Design review of a minibinder for a Streptomycetaceae VWA domain-containing protein

The target is a VWA domain-containing protein from Streptomycetaceae, or possibly one domain of it. Its site is mostly helical, with hydrophobic side chains lying among lysines and arginines.

Target sequence: MASAGMNLPKSRTKSRKGVLSASLIARFSGVRRDSVRVVLAIPGAHRYPLESGVVADMARRAAVLGEVMSPVAEVEAWIYTARAYRLPNLRLADAERWIADWAVLPKEPLLSRDAVPGNSLGRGAEEYGLFDAEDAAEAVKGITQSLPESEVATLVLFYFWGLHSEGTALADQFDAGAGRNVFWLFLGDLDGGSSVLDDLDALRAEAPHIRNVSLYRGWDAIEETPDHSFWRGVLNPFARWRKGYPAARR

Starting binder, 67 residues: DYEELKRRLQSGELDADDLSESADRLLHDIYRELNRRARESGGDSDEGERAFDRFLEDLTEGVDEYA

Predicted complex (target, then binder):
């Protein structure tokens, strides 16, 4: 098990190194600079990801990917509960301020009438439905509907915590989006409730037209994962999908 | 060539976005050589990739110290 100090300091202090290493790995994966829209979705239905710093770490890494790959050096950000809610765009240049405002749970009680929430996430807790309900299929639907038809490919980093979906609802959304120039990379721990993400090989066998959905491998070790391994774990499946997409342009 | 590339990246003299053609060629040659050595030693296909990842980590090792 990696020490807590190794994980935390690398997340806070290595943005320039991160940009360089992500750039180099993208180059060797065949992903052109300025050729990809980057989207981040973060889970809002549970406290732990916000309290533990995992969401903050994901936001830092997404910001690096946005800096490397996005034409505007931005990440389109969402938080999801019963549906997806849009957050302000995330930029690497402003990442720590954005994280303090949207990606961490302040120590002060949320939703307390006797306390002023310490950041924008806390002030918006009722609006976003924090810690209430979760519907990943509705979140995927909302994000899909928001994305334009475009020759520029979109990479969605969908971070989840204990993802569940009823019946075929999530698979139906993957089917509806299968022809889009959008690649969905799901990151997080499965709790055994979603059969679709539990066995993506089975999904591909039954619905071979759904090729734009993948699960990040190695999430169990994410706290010990060095940045270069994370970049490769994201960019390799994205690049493999993108090479097969007919409308893809570099 | 490698030591000069490393020095320029670590000093901030080269932007990651604007690598020269010769720097890009050098990195590709190293990538190919590491994968060739892994294949010839009987290692699995991932051994070359891990070696290249380690090389990239070493290449970028001092960058934040000079920023």
């Amino acid at each position: 098990m990696a020490s807590a100090g190794m994980n935390l300091p690398k997340s806070r202090t290595k943005s320039r190194k991160g940009v360089l290493s992500a750039s180099l790995i993208a180059r060797f994966s065949g992903v052109r600079r300025d050729s990809v829209r980057v989207v981040l979705a973060i889970p809002g239905a549970h406290r732990y990801p916000l309290e533990s710093g995992v969401v903050a770490d994901m936001a830092r890494r997404a910001a690096v990917l946005g800096e490397v790959m996005s034409p505007v050096a931005e990440v389109e950000a969402w938080i999801y509960t019963a549906r997806a809610y849009r957050l302000p765009n995330l930029r690497l240049a402003d990442a720590e301020r954005w994280i303090a405002d949207w990606a961490v749970l302040p120590k002060e009680p949320l939703l307390s009438r006797d306390a002023v929430p310490g950041n924008s996430l806390g002030r918006g807790a009722e609006e976003y439905g924090l810690f209430d309900a979760e519907d990943a299929a509705e979140a995927v639907k909302g994000i899909t509907q928001s994305l334009p038809e475009s020759e520029v490919a979109t990479l969605v980093l969908f971070y989840f915590w204990g993802l569940h979906s009823e019946g075929t609802a999530l698979a139906d959304q993957f089917d509806a989006g299968a022809g889009r120039n959008v690649f969905w990379l799901f990151l997080g721990d499965l709790d055994g409730g979603s059969s679709v993400l539990d066995d993506l090989d089975a999904l591909r066998a039954e619905a071979p037209h759904i090729r734009n959905v993948s699960l990040y491998r190695g999430w169990d070790a994410i706290e010990e994962t060095p940045d270069h391994s994370f970049w490769r774990g994201v960019l390799n499946p994205f690049a493999r999908w993108r090479k097969g997409y007919p409308a893809a342009r570099r | 060539d490698y030591e000069e590339l490393k020095r320029r990246l670590q000093s901030g003299e080269l932007d990651a976005d604007d690598l020269s053609e010769s720097a890009d060629r050098l990195l590709h040659d190293i990538y190919r050589e590491l994968n060739r050595r892994a294949r010839e030693s009987g290692g699995d296909s991932d051994e070359g990739e891990r070696a290249f990842d380690r090389f990239l980590e070493d290449l970028t090792e001092g960058v934040d110290e000079y920023a």

The site's hydrophobic residues are Leu20, Leu24, Ile25 and Phe28, and its basic ones include Arg16, Lys17, Arg27, Arg33 and Arg232. All structures and binding effects here are computed predictions, not laboratory measurements. Each mutant is built on and compared with the template, meaning the best design so far.

F52I changes a residue in binder helix 3 that rests against target Phe28. Against the starting template, it is predicted to win on binding by a wide margin. Ile52 lies against target Arg232. Binder Tyr31 gains packing and a hydrogen bond with that arginine, and binder His28 bonds to the backbone of target Phe28, although binder Asp53 loses its salt bridge to Arg232. The smaller side chain may let its neighbours settle more favorably. F52I is carried forward.

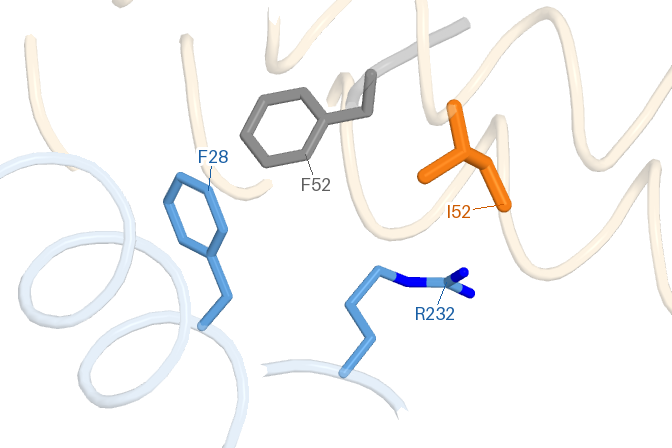
F52I beside target Phe28 and Arg232, with the old side chain gray, the new one orange and target residues blue. The close-ups each come from a single predicted structure, whose polar contacts are dashed; the text counts only contacts that most of the models share.

Y31A removes the helix 2 ring that touches target Phe28 and Arg232 and hydrogen-bonds to the latter. In the modelled complex, this is a strongly affinity-reducing change. The mutant has no reliable placement on the target, plausibly because a methyl group replaces neither the ring's surface nor its hydroxyl.

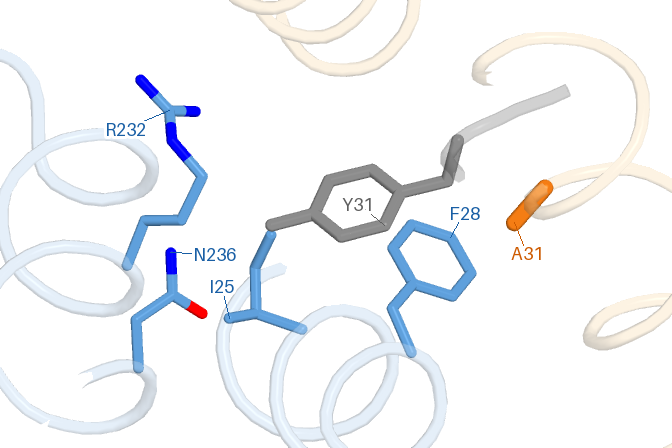
Y31A with target Ile25, Phe28, Arg232 and Asn236.

T60V alters a helix 3 threonine nestled against target Lys17, Leu20 and Ser21. Following this mutation, the binder is expected to bind far less tightly. No dependable bound arrangement emerges. Valine is nearly the same shape, so the hydroxyl may matter, though the threonine's contacts include no hydrogen bond to explain the loss.

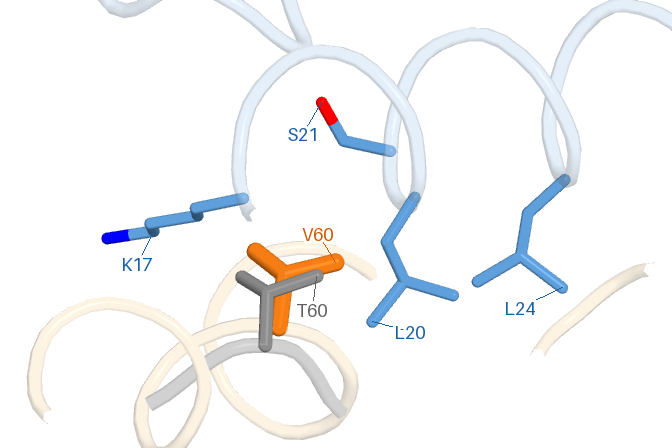
T60V with target Lys17, Leu20, Ser21 and Leu24.

Y31R puts a flexible, positive side chain where the binder's tyrosine spans target Phe28 and Arg232. Engineered into the template, it greatly loosens predicted binding. Arg31 still touches Phe28 and bonds to its backbone, but leaves Arg232 and sits near target Lys243. The binder shifts, gaining packing at target Leu24 and Arg27 while its Ala16, Asp17 and His28 lose contacts. Charge repulsion and the lost link to Arg232 probably both contribute.

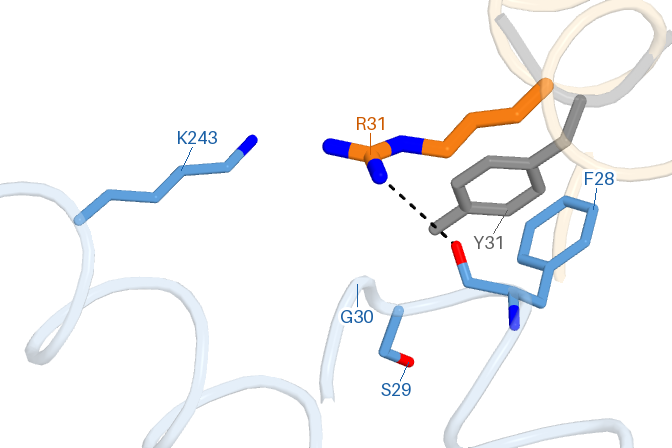
Y31R with target Phe28, Ser29, Gly30 and Lys243, the old binder overlaid on the new pose.

A16W enlarges a binder loop residue that touches target Leu24. Against the template, it is predicted to lose heavily on binding. Trp16 reaches target Leu20 as well as Leu24, and its backbone bonds to target Arg27. However, binder Asp17, Tyr31 and Val63 lose packing against target Arg33, Arg232 and Lys17, respectively, suggesting that the bulky ring disturbs the wider fit.

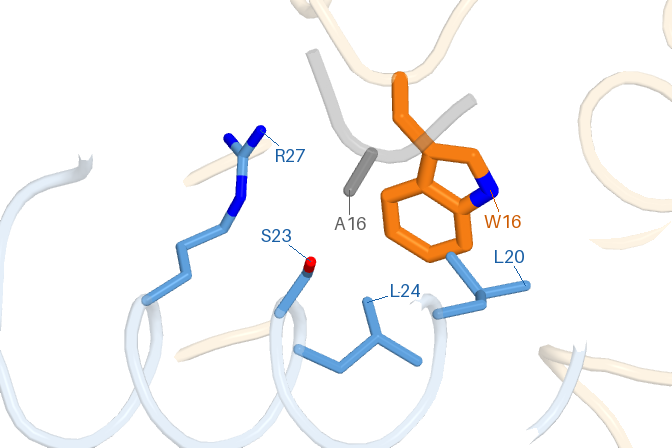
A16W with target Leu20, Ser23, Leu24 and Arg27.

D44S removes a charge from a binder loop position with no persistent target contact. For the computed complex, it is a roughly affinity-neutral change. Ser44 also stays clear of the target, which likely explains the tie. The template keeps Asp44.

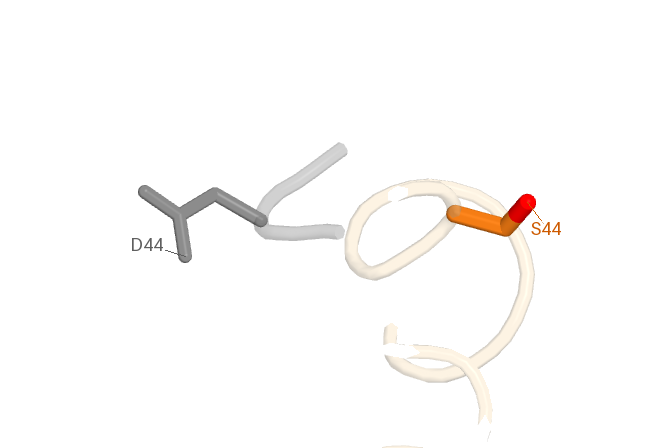
D44S, the old binder overlaid on the new pose, with no target residue near enough to draw.

D17K reverses the charge of a binder loop residue that lies against target Arg33 and forms a salt bridge with it. With this mutation, the binder is predicted to hold the target much less tightly. Its position on the target becomes uncertain, probably because an attraction to Arg33 has turned into repulsion.

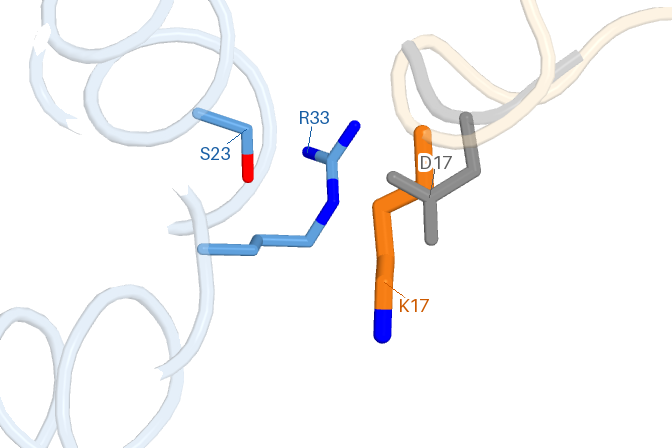
D17K overlaid on the template's pose, with target Ser23 and Arg33.

I52R places a positive charge where the binder's isoleucine leans on target Arg232. Introduced into the template, it sharply loosens modelled binding. Arg52 only grazes Arg232. Binder Asp53 regains its salt bridge to that residue, among other new contacts, but the hydrogen bonds from binder His28 and Tyr31 that came with F52I disappear. A long, like-charged side chain seems a poor neighbour for the target arginine.

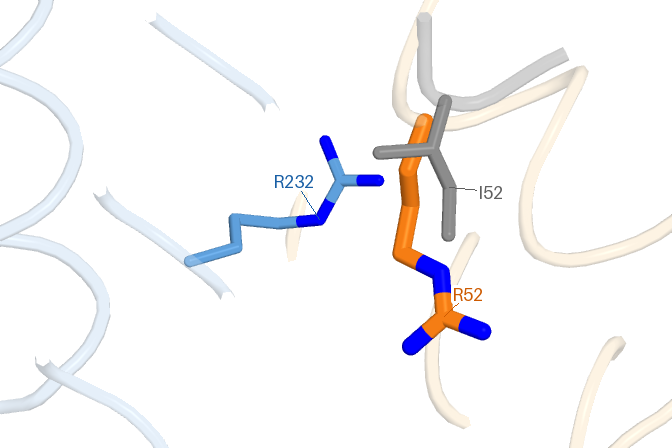
I52R with target Arg232.

I52D offers target Arg232 an opposite charge in place of the same isoleucine contact. Against the template, it is expected to lose by a large margin. No convincing complex is found, so no salt bridge can be claimed. Taken with phenylalanine and arginine, this suggests that binder position 52 suits a moderately sized nonpolar residue, perhaps because a charge there would have to shed water.

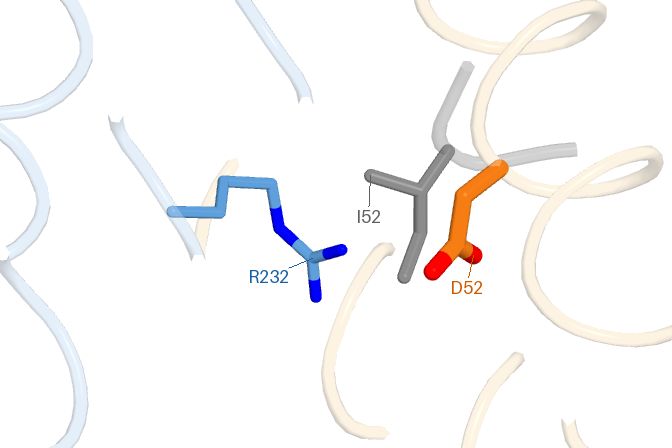
I52D overlaid on the template's pose, with target Arg232.

D53N neutralizes a helix 3 aspartate that touches target His228 and hydrogen-bonds to target Ser229. In the modelled complex, it is an affinity-enhancing change. Asn53 keeps the bond to Ser229 but no longer rests on His228, which binder Thr60 now meets. Binder Asp24 adds packing against target Arg27, while binder Leu56 loses touch with target Arg232. An amide may make the hydrogen bond at a lower cost in displaced water than an acid does. D53N joins F52I in the template.

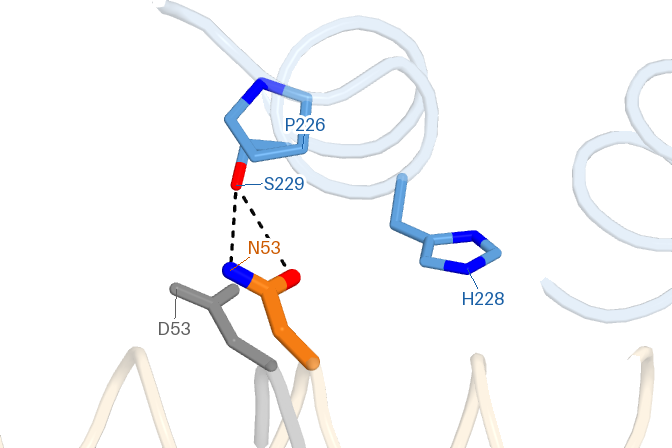
D53N with target Pro226, His228 and Ser229.

L27S replaces a helix 2 leucine that presses on target Phe28. Following this mutation, the binder is predicted to bind far more weakly. It finds no well-defined seat on the target. Serine is probably too small and polar to cover the aromatic ring.

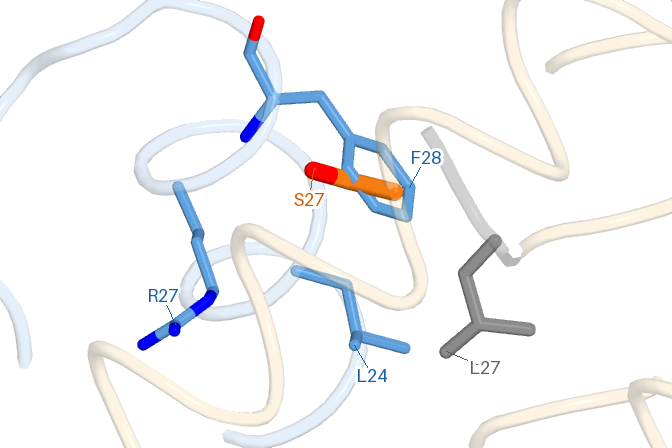
L27S overlaid on the template's pose, with target Leu24, Arg27 and Phe28.

Y31L substitutes an aliphatic side chain for the tyrosine that touches target Phe28 and hydrogen-bonds to target Arg232. Built into the template, it greatly loosens computed binding. Leu31 still meets Phe28, but the bond to Arg232 goes, as does the one from binder His28 to the Phe28 backbone. With alanine and arginine also faring poorly, the position appears to need tyrosine's combination of ring and hydroxyl.

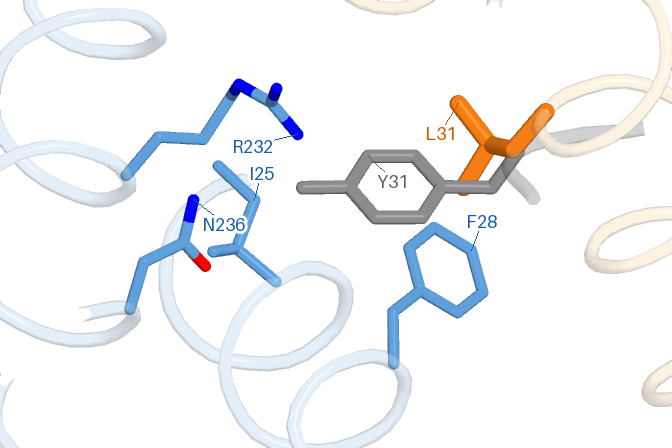
Y31L with target Ile25, Phe28, Arg232 and Asn236.

A67L enlarges the binder's C-terminal residue, which has no lasting contact with the target. Against the template, it loses heavily on predicted binding. The mutant cannot be placed on the target with confidence, and the contacts do not explain why.

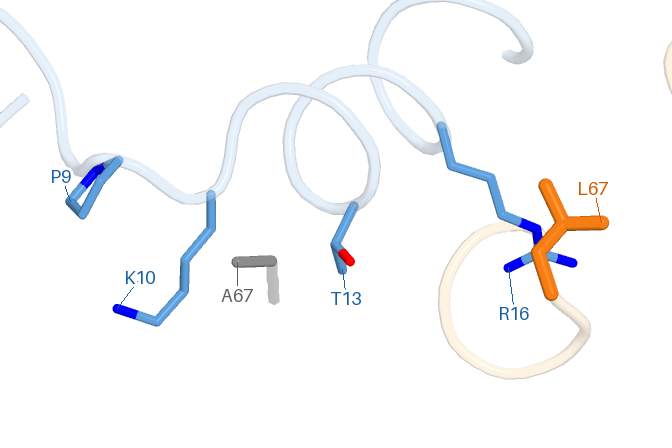
A67L overlaid on the template's pose, with target Pro9, Lys10, Thr13 and Arg16.

D64L removes an acid from the binder's tail, where it brushes target Thr13, Lys14 and Arg16. For the complex, this is predicted to be a strongly affinity-reducing change. Leu64 makes only glancing contact with target Arg16 and Lys17. Such light contacts explain little, but the aspartate may supply longer-range attraction to this basic stretch.

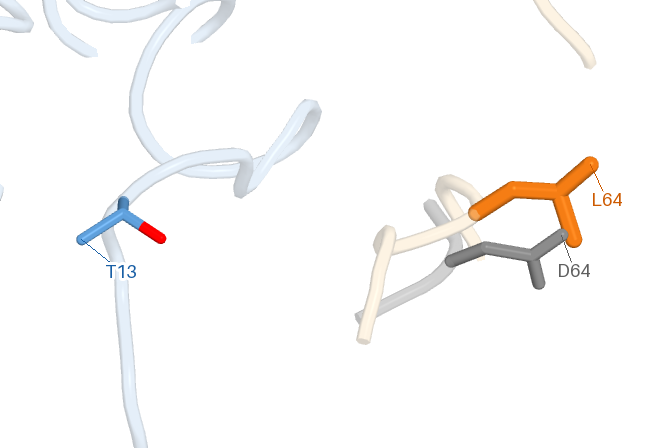
D64L with target Thr13.

E49R reverses the charge of a helix 3 glutamate that forms a salt bridge with target Arg232. After this mutation, the binder is expected to bind much less tightly. Arg49 has no stable partner on the target, and packing against target His228 passes from binder Thr60 to binder Glu57. Replacing the salt bridge with a like charge is the likely cost.

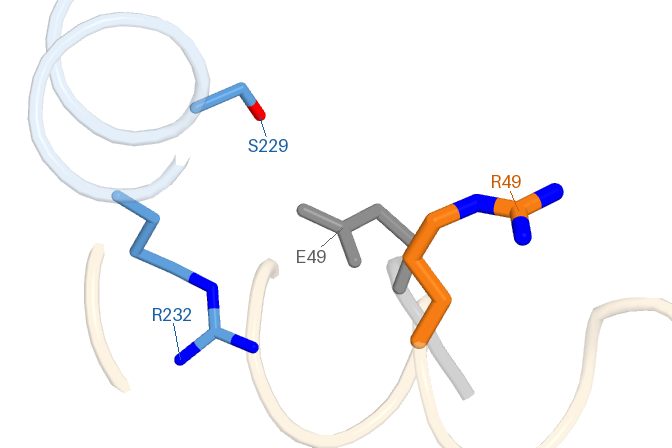
E49R with target Ser229 and Arg232.

L56F puts a ring where a helix 3 leucine meets target Ile25 and His228. Engineered into the template, it roughly preserves predicted binding. Phe56 keeps those contacts and adds target Phe28, but binder Leu59 parts from target Leu24, and binder Thr60 from His228. The gain and losses may cancel, and the template keeps Leu56.

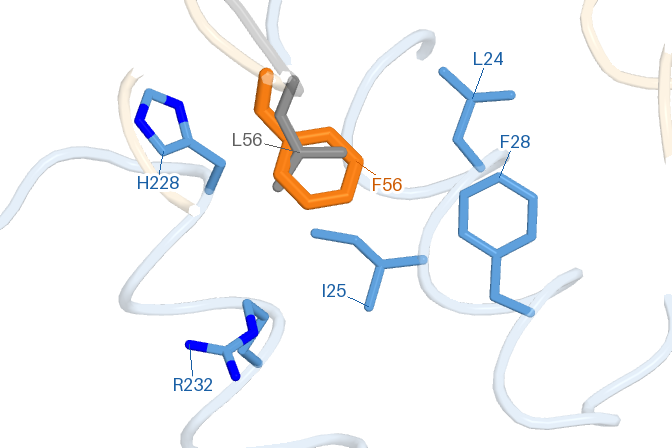
L56F with target Leu24, Ile25, Phe28, His228 and Arg232.

The best design overall is F52I+D53N, which has a confidently modelled interface and is predicted to bind far better than the start.

Final sequence: DYEELKRRLQSGELDADDLSESADRLLHDIYRELNRRARESGGDSDEGERAINRFLEDLTEGVDEYA

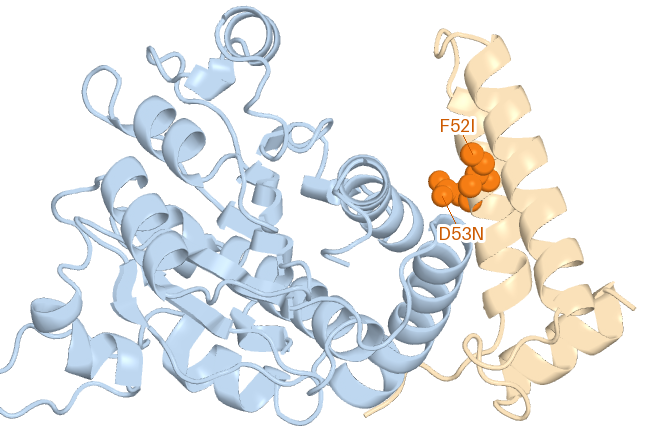
The final complex, with the target pale blue, the binder pale orange and the side chains changed by F52I+D53N as orange spheres.

The predictions favor a binder that covers the target's hydrophobic patch with closely fitted side chains. Around target Phe28, that means keeping binder Leu27 and Tyr31, the latter also bonding to target Arg232. Binder His28 and Phe55 touch the same ring but are not tested by mutation. In helix 3, the preferred residues are a medium-sized nonpolar isoleucine at 52, a neutral hydrogen-bonding asparagine at 53 and threonine over valine at 60. Position 56 accepts leucine or phenylalanine, and loop position 44 accepts aspartate or serine.

Near the target's basic residues, the predictions favor binder acids: Asp17 for Arg33, Glu49 for Arg232 and Asp64 near Lys14 and Arg16. Binder Asp24 also pairs with target Arg27, though it is untested. Acid is not preferred everywhere, as positions 52 and 53 show. The changes to avoid are positive charge at binder positions 17, 31, 49 and 52, acid at 52, a small polar residue at 27, tryptophan's bulk at 16, and leucine at 64 or 67.